Researcher: The target is a DUF1797 domain-containing protein from Planococcus: MKLESIRTFLSTLLEYRGVRITQTFNSEDGKTLIVQCEPSTGELVIREVSSGMAWEYKTLEEAAQFIDSYLHPETPKVNA

The starting antibody Fv is: VH: QVQLQESGPGLVKPSQTLSLTCSFSGFSVSEKHYEAGWIRQPSGKGLEWLAYISNSDSTFYNPSLKSRLTISKDTSKNQVSLKITSVTAADTAVYFCARDDFGTLDYWGQGTLVTVSS VL: DIQMTQSTSSLSASVGDRVTITCRASQRINNELAWYQQKPGKAVKLLIYYANNLQSGVPSRFSGSGSGTDYTLTISSLQQEDFATYFCQQDTNTPVTFGQGTKLEIK

Modeller: All structures and outcomes here are computed predictions, not measurements.

Researcher: With heavy (HC) and light (LC) chains numbered sequentially, the first trial puts aspartate in place of HC Glu35, which salt-bridges target Arg20, and glutamine in place of HC Phe60, which rests on target Gly18, Arg20 and Pro39. Is predicted binding better, worse or the same?

Modeller: Worse, so the start remains the running best. The variant has no reliable pose. Polar glutamine may replace the ring's packing poorly, but neither mutation is isolated.

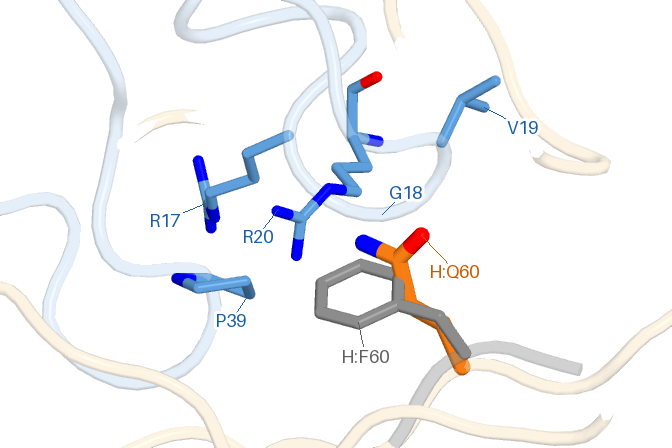
Glutamine (orange) in place of HC Phe60 (gray), with target Gly18, Arg20 and Pro39 (blue). Each close-up shows one of several predicted models, with close polar atoms joined by dashes; the text counts only contacts that most of the models share.

Researcher: Suppose arginine stands in place of HC Asp101, which salt-bridges target Arg47. Would the modelled binder be poorer?

Modeller: No, about as good as before, and aspartate stays. The arginine packs against target Arg47, hydrogen-bonds to it through its own backbone, and bonds to the backbone of target Gly52. These contacts may offset bringing two positive charges together.

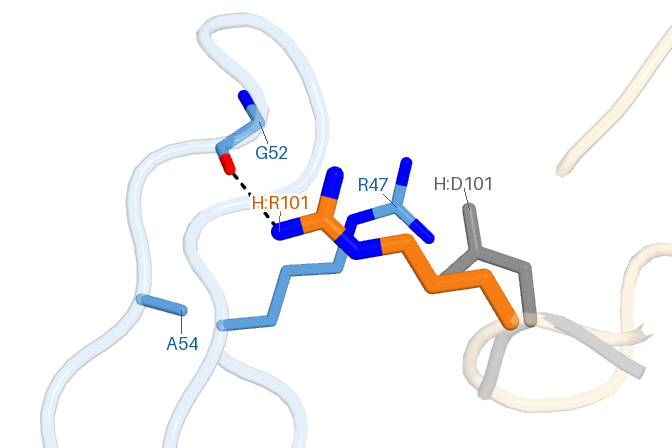
Arginine in place of HC Asp101, with target Arg47, Gly52 and Ala54.

Researcher: Take glutamate in place of HC Ser54, which hydrogen-bonds to target Glu38, and asparagine in place of LC Asp91, which salt-bridges target Arg20. Does that improve or worsen predicted binding?

Modeller: It worsens it, leaving the pose uncertain. Repulsion from target Glu38, a lost charge beside target Arg20, or both could be responsible.

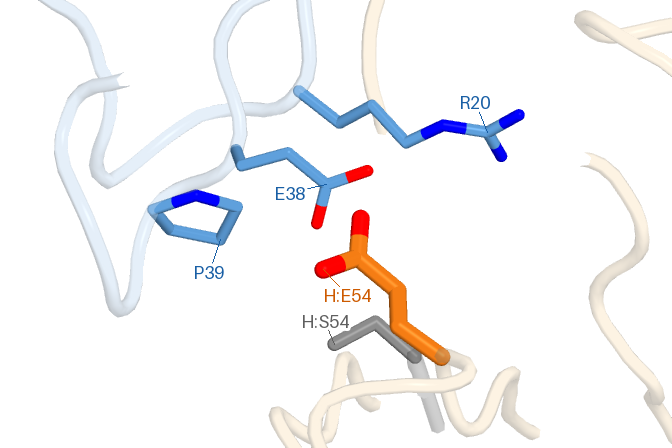
Glutamate in place of HC Ser54, with target Arg20, Glu38 and Pro39.

Researcher: Next is phenylalanine in place of HC His33, which lies in CDR-H1 against target Val45, Ala54 and Glu56. Tag the prediction: better, worse or tie.

Modeller: Better by far, and this becomes the running best. Phenylalanine keeps those contacts and adds target Trp55. Elsewhere, HC Asp101 gains packing against target Arg47, HC Phe102 reaches target Ile46, and the LC Asp91 backbone bonds to target Thr22. A nonpolar ring probably suits this largely hydrophobic strand surface better than histidine does.

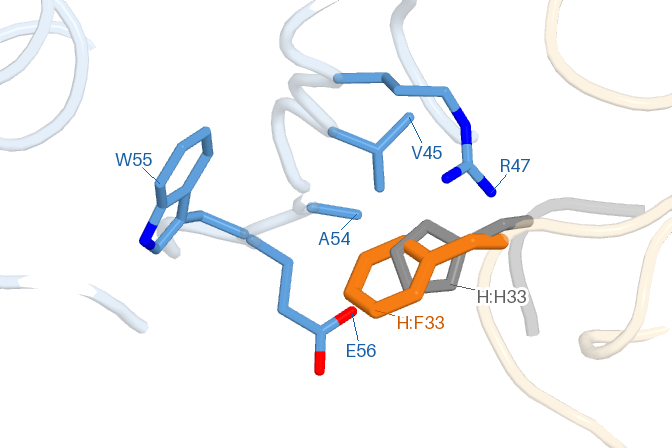
Phenylalanine in place of HC His33, with target Val45, Ala54, Trp55 and Glu56.

Researcher: Would tyrosine in place of HC Phe33, on that same four-residue patch, be expected to raise or lower binding relative to the running best?

Modeller: Lower it, most likely. Tyrosine retains target Val45 and Ala54 but loses Trp55 and Glu56, while LC Tyr50 leaves target Thr32. Accommodating the hydroxyl may shift the ring.

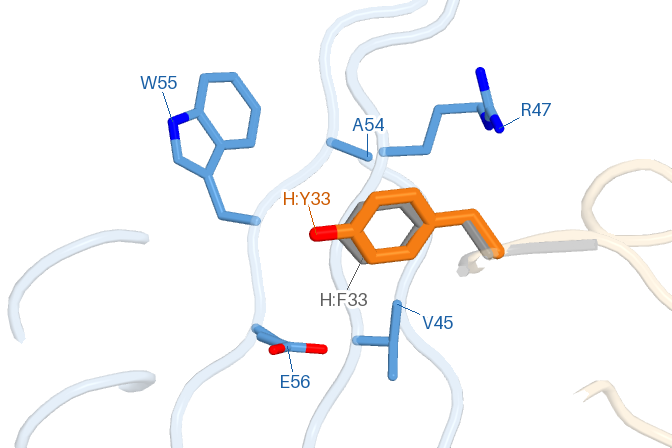
Tyrosine in place of HC Phe33, with target Val45, Ala54, Trp55 and Glu56.

Researcher: Consider asparagine in place of HC Tyr34, which only grazes target Arg47, with phenylalanine in place of LC Tyr49, a framework residue against target Val49. Tell me plainly whether that helps or harms.

Modeller: It harms predicted binding greatly. With no dependable pose, contacts cannot explain the drop or assign it to either mutation.

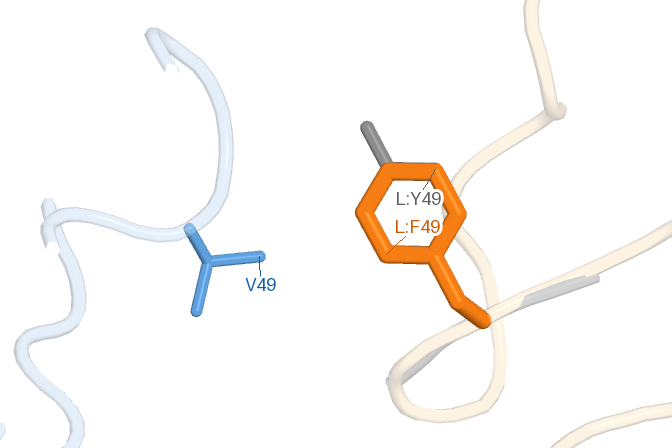
Phenylalanine in place of LC Tyr49, with target Val49.

Researcher: Now put asparagine in place of HC Phe33 and aspartate in place of HC Phe102. The first ring covers target Val45 and Ala54 through Glu56; the second, in CDR-H3, covers target Ile34, Gln36 and Val45 through Arg47. Is the prediction better, worse or the same?

Modeller: Far worse, and no clear binding arrangement emerges. Swapping both rings for small polar groups probably strips away much of the hydrophobic interface.

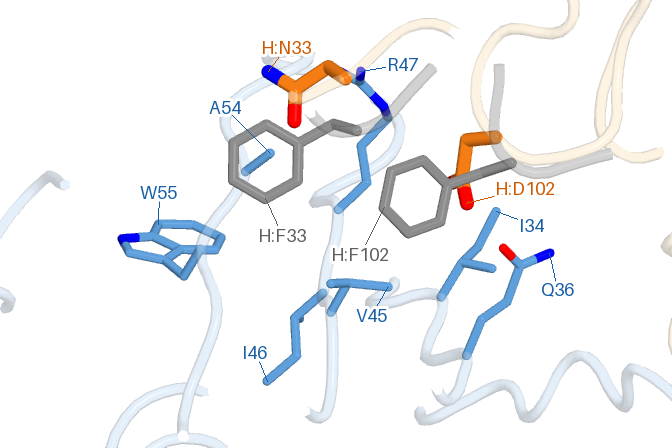
Aspartate in place of HC Phe102 and asparagine in place of HC Phe33, overlaid on the earlier pose, with target Ile34, Val45 and Trp55.

Researcher: Suppose we have leucine in place of HC Tyr52, which leans on target Arg20, and lysine in place of HC Ser58, which bonds to target Glu38 and Ser40 and touches Pro39. Would predicted binding be poorer?

Modeller: Yes, much poorer, with no trustworthy pose. Leucine lacks a flat face to offer arginine, and lysine may be too long for serine's niche; either could matter.

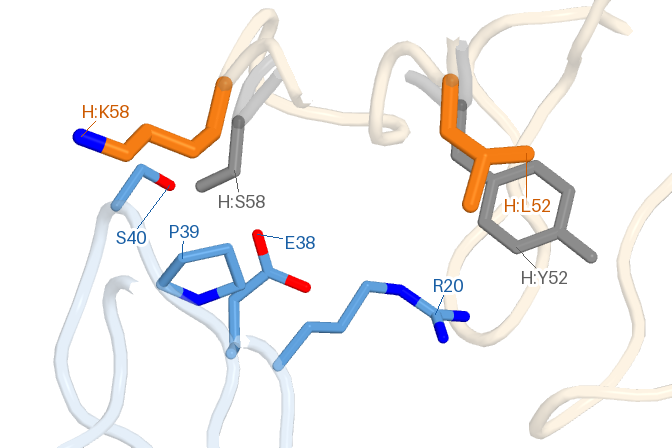
Lysine in place of HC Ser58 and leucine in place of HC Tyr52, with target Arg20, Glu38 and Ser40.

Researcher: Aspartate in place of HC Glu35, which packs and pairs with target Arg20, now comes with isoleucine in place of LC Asn93, which touches target Ile21. Does this improve or worsen modelled binding?

Modeller: It improves it, and both mutations carry forward. Aspartate preserves the salt bridge, isoleucine contacts target Val19 and Ile21, and HC Phe60 also gains target Val19. The added hydrophobic packing is a plausible cause, though neither mutation can take sole credit.

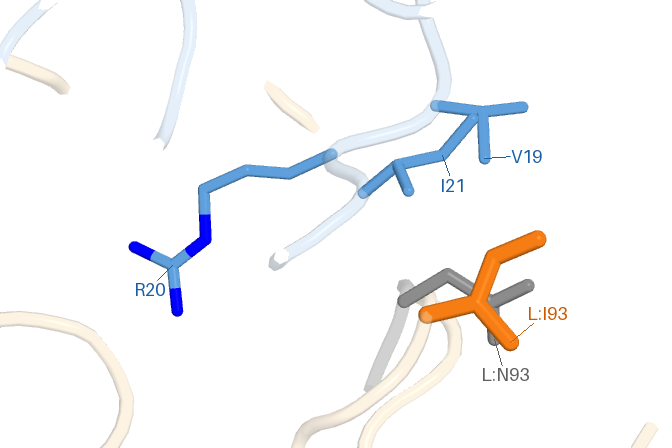
Isoleucine in place of LC Asn93, with target Val19, Arg20 and Ile21.

Researcher: What about isoleucine in place of HC Tyr52, against target Arg20, plus tyrosine in place of HC Phe102, over target Ile34, Gln36 and Val45 through Arg47? Would they be expected to raise or lower binding?

Modeller: Lower it, most likely. Isoleucine hardly reaches target Arg20, and the new tyrosine loses target Gln36. Thinner packing at either site could account for it.

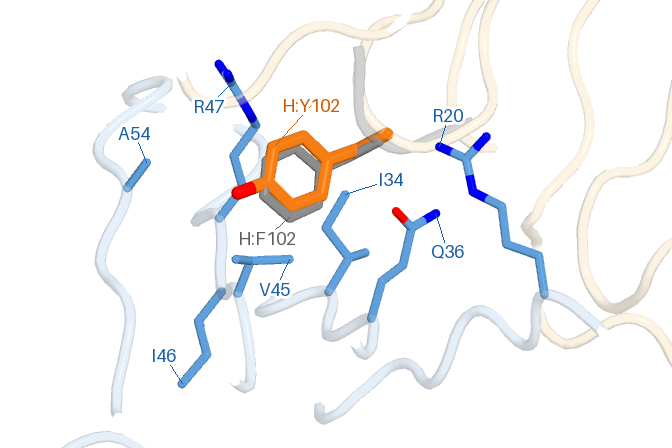
Tyrosine in place of HC Phe102, with target Ile34, Gln36, Val45 and Arg47.

Researcher: Take leucine in place of LC Glu32, which contacts target Thr22 and Thr24, and lysine in place of LC Thr92, which bonds backbone to backbone with target Thr22. Does the pair help or harm?

Modeller: It helps predicted binding, and both join the running best. Leucine keeps both threonine contacts and adds target Ile34, while lysine keeps the backbone bond. This uncharged patch may prefer a hydrophobic group to a carboxylate, although the two effects are not separated.

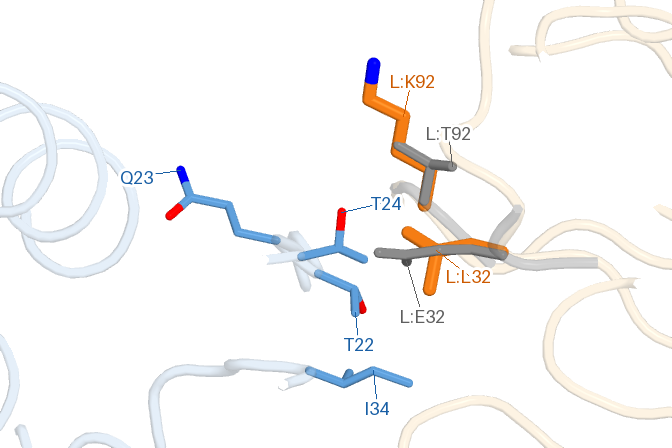
Leucine in place of LC Glu32 and lysine in place of LC Thr92, with target Thr22, Thr24 and Ile34.

Researcher: On its own, is asparagine in place of HC Tyr34, the ring just brushing target Arg47, predicted to be better, worse or the same?

Modeller: Worse. Asparagine makes no consistent target contact. HC Phe102 gains target Val35, but HC Phe33 loses target Trp55 and LC Leu32 loses target Ile34. The tyrosine may therefore support the loops that do the binding.

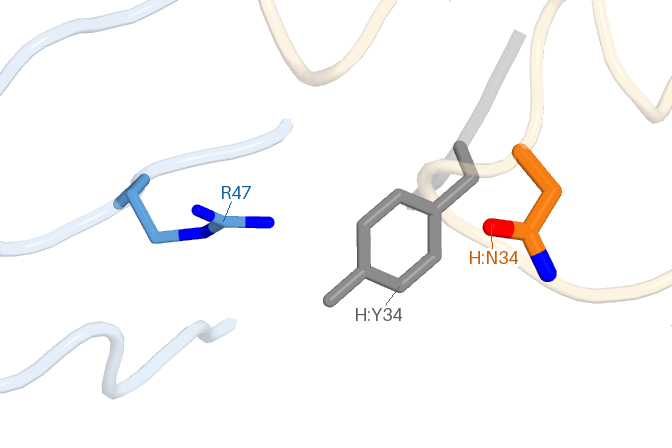
Asparagine in place of HC Tyr34, with target Arg47.

Researcher: Suppose tyrosine goes in place of HC Phe60, on target Val19, Arg20 and Pro39, and tryptophan in place of LC Thr94, which touches target Arg20 and bonds to its backbone. Would the modelled binder be poorer?

Modeller: Yes, poorer. Tyrosine loses target Val19. Tryptophan keeps the packing and backbone-to-backbone bond but lacks threonine's side-chain bond, and HC Ser56 loses its backbone bond to target Ser40. Either larger side chain may fit less snugly along this edge.

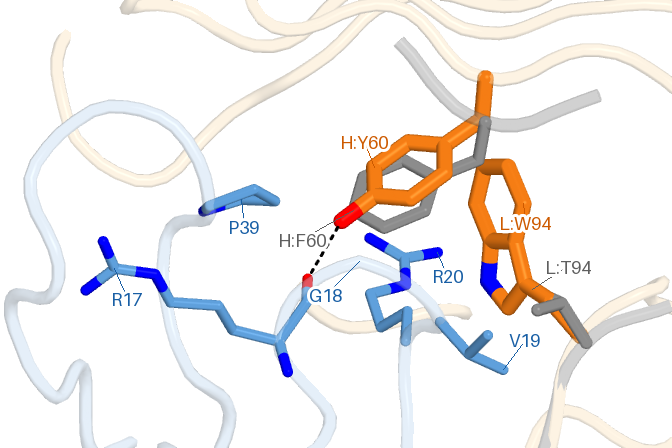
Tyrosine in place of HC Phe60 and tryptophan in place of LC Thr94, with target Val19, Arg20 and Pro39.

Researcher: This trial has glutamate in place of both HC Asp100, which salt-bridges target Arg20, and HC Phe102, on the target strands around Ile34 and Val45. Does it improve or worsen predicted binding?

Modeller: It worsens it sharply. The salt bridge survives, and HC Glu102 still touches target Ile34, Gln36 and Arg47, but loses Val45 and Ile46. Putting charge on a hydrophobic patch seems the likelier cause, though the other mutation may contribute.

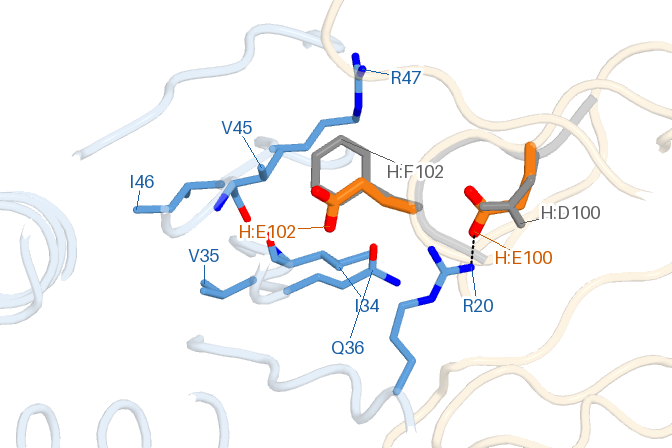
Glutamate in place of HC Phe102 and HC Asp100, with target Arg20, Ile34, Val45 and Ile46.

Researcher: Consider glutamine in place of HC Ser58, which hydrogen-bonds to target Glu38 and Ser40 and touches Pro39. Tag the prediction: better, worse or tie.

Modeller: Worse. Glutamine keeps only the proline contact. HC Ser56 gains a bond to target Glu38 but loses its packing there and its bond to target Ser40. Serine's short reach probably places its hydroxyl where a longer polar group cannot fit.

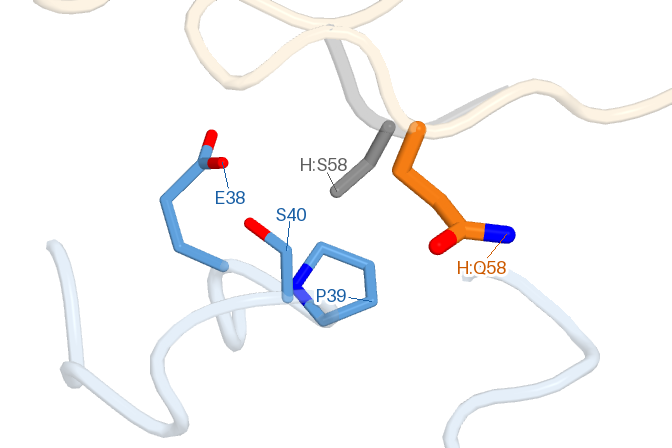
Glutamine in place of HC Ser58, with target Glu38, Pro39 and Ser40.

Researcher: Take aspartate in place of LC Asn30, which skims target Thr24, and leucine in place of LC Lys92, whose backbone bonds to target Thr22. Should we expect that to raise or lower binding?

Modeller: Neither; predicted binding is about unchanged, and the running best stands. Aspartate remains peripheral and leucine keeps the backbone bond, suggesting that these side chains matter little.

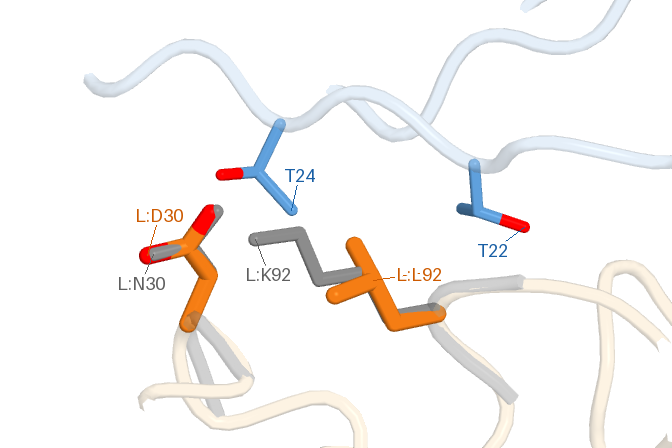
Leucine in place of LC Lys92 and aspartate in place of LC Asn30, with target Thr22 and Thr24.

Researcher: Pair aspartate in place of LC Asn30, again at the fringe by target Thr24, with leucine in place of HC Phe60, on target Val19, Arg20 and Pro39. Plainly, does that help or harm?

Modeller: Neither, really, in the prediction, so neither is kept. Aspartate stays marginal, and leucine holds target Val19 and Arg20 but loses Pro39. HC Ser56 trades its packing on target Glu38 and bond to Ser40 for a bond to Glu38, and LC Lys92 adds a bond to the target Thr22 backbone. A smaller nonpolar group may suffice at HC position 60.

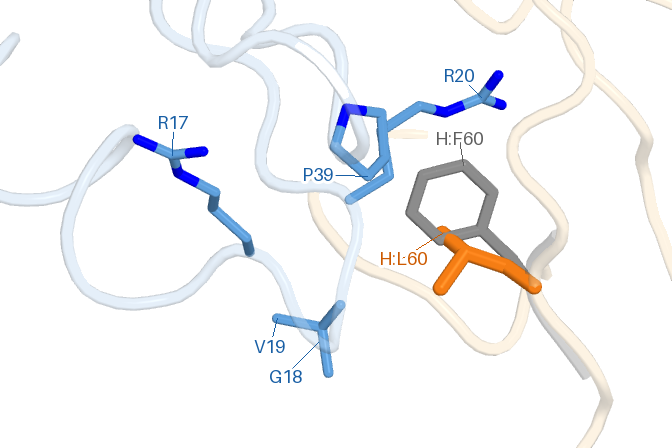
Leucine in place of HC Phe60, with target Val19, Arg20 and Pro39.

Researcher: Now take tryptophan in place of HC Phe33, on target Val45 and Ala54 through Glu56, and isoleucine in place of LC Thr94, which bonds to the target Arg20 backbone. Is predicted binding better, worse or the same?

Modeller: Worse. Tryptophan touches the same patch. Isoleucine lies against target Val19 and Arg20 without threonine's hydrogen bonds, and HC Phe60 loses target Val19. The missing bonds may explain it, but tryptophan's bulk cannot be excluded.

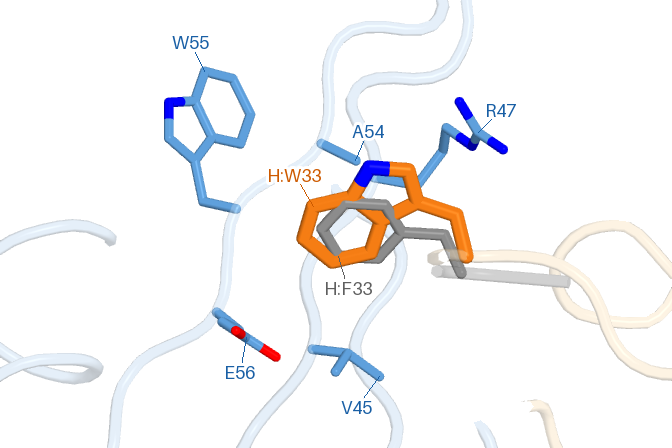
Tryptophan in place of HC Phe33, with target Val45, Ala54, Trp55 and Glu56.

Researcher: Which design is best overall?

Modeller: The one carrying HC Phe33, HC Asp35, LC Leu32, LC Lys92 and LC Ile93. It is predicted to bind far better than the start, with a confidently modelled interface. Its sequence is: VH: QVQLQESGPGLVKPSQTLSLTCSFSGFSVSEKFYDAGWIRQPSGKGLEWLAYISNSDSTFYNPSLKSRLTISKDTSKNQVSLKITSVTAADTAVYFCARDDFGTLDYWGQGTLVTVSS VL: DIQMTQSTSSLSASVGDRVTITCRASQRINNLLAWYQQKPGKAVKLLIYYANNLQSGVPSRFSGSGSGTDYTLTISSLQQEDFATYFCQQDKITPVTFGQGTKLEIK

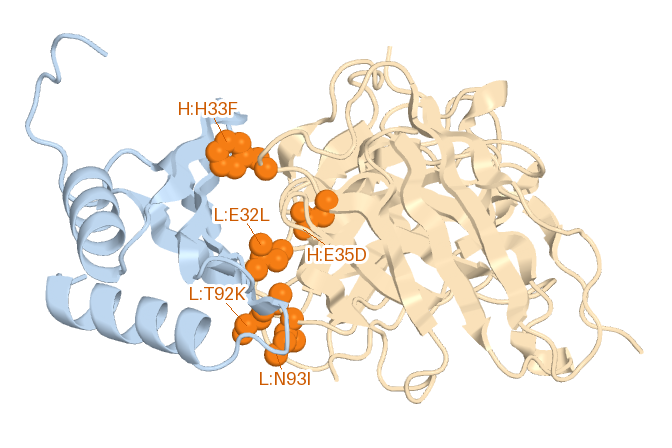
The final complex, with the target pale blue, the binder pale orange and side chains that differ from the start as orange spheres.

Researcher: What does this target want from a binder?

Modeller: The predictions favor nonpolar cover for its strands: phenylalanine at HC 33 over target Val45, Ala54 and Trp55, and at HC 102 over target Ile34, Val45 and Ile46. LC Leu32 and LC Ile93 appear to extend that cover, though each arrives with a second mutation.

Around target Arg20, they favor acidic side chains at HC 35 and HC 100, tyrosine at HC 52, and phenylalanine or leucine at HC 60. Small hydroxyl groups suit the hydrogen-bonding sites, with HC Ser54 and HC Ser58 by target Glu38 and LC Thr94 by the target Arg20 backbone. HC Tyr34 is worth keeping despite scant contact, whereas HC 101, LC 30 and LC 92 tolerate the changes tried.

They disfavor tyrosine at HC 33 and long side chains at HC 58. On the evidence of paired mutations, they weigh heavily against trading the phenylalanines at HC 33 and HC 102 for small polar or acidic residues.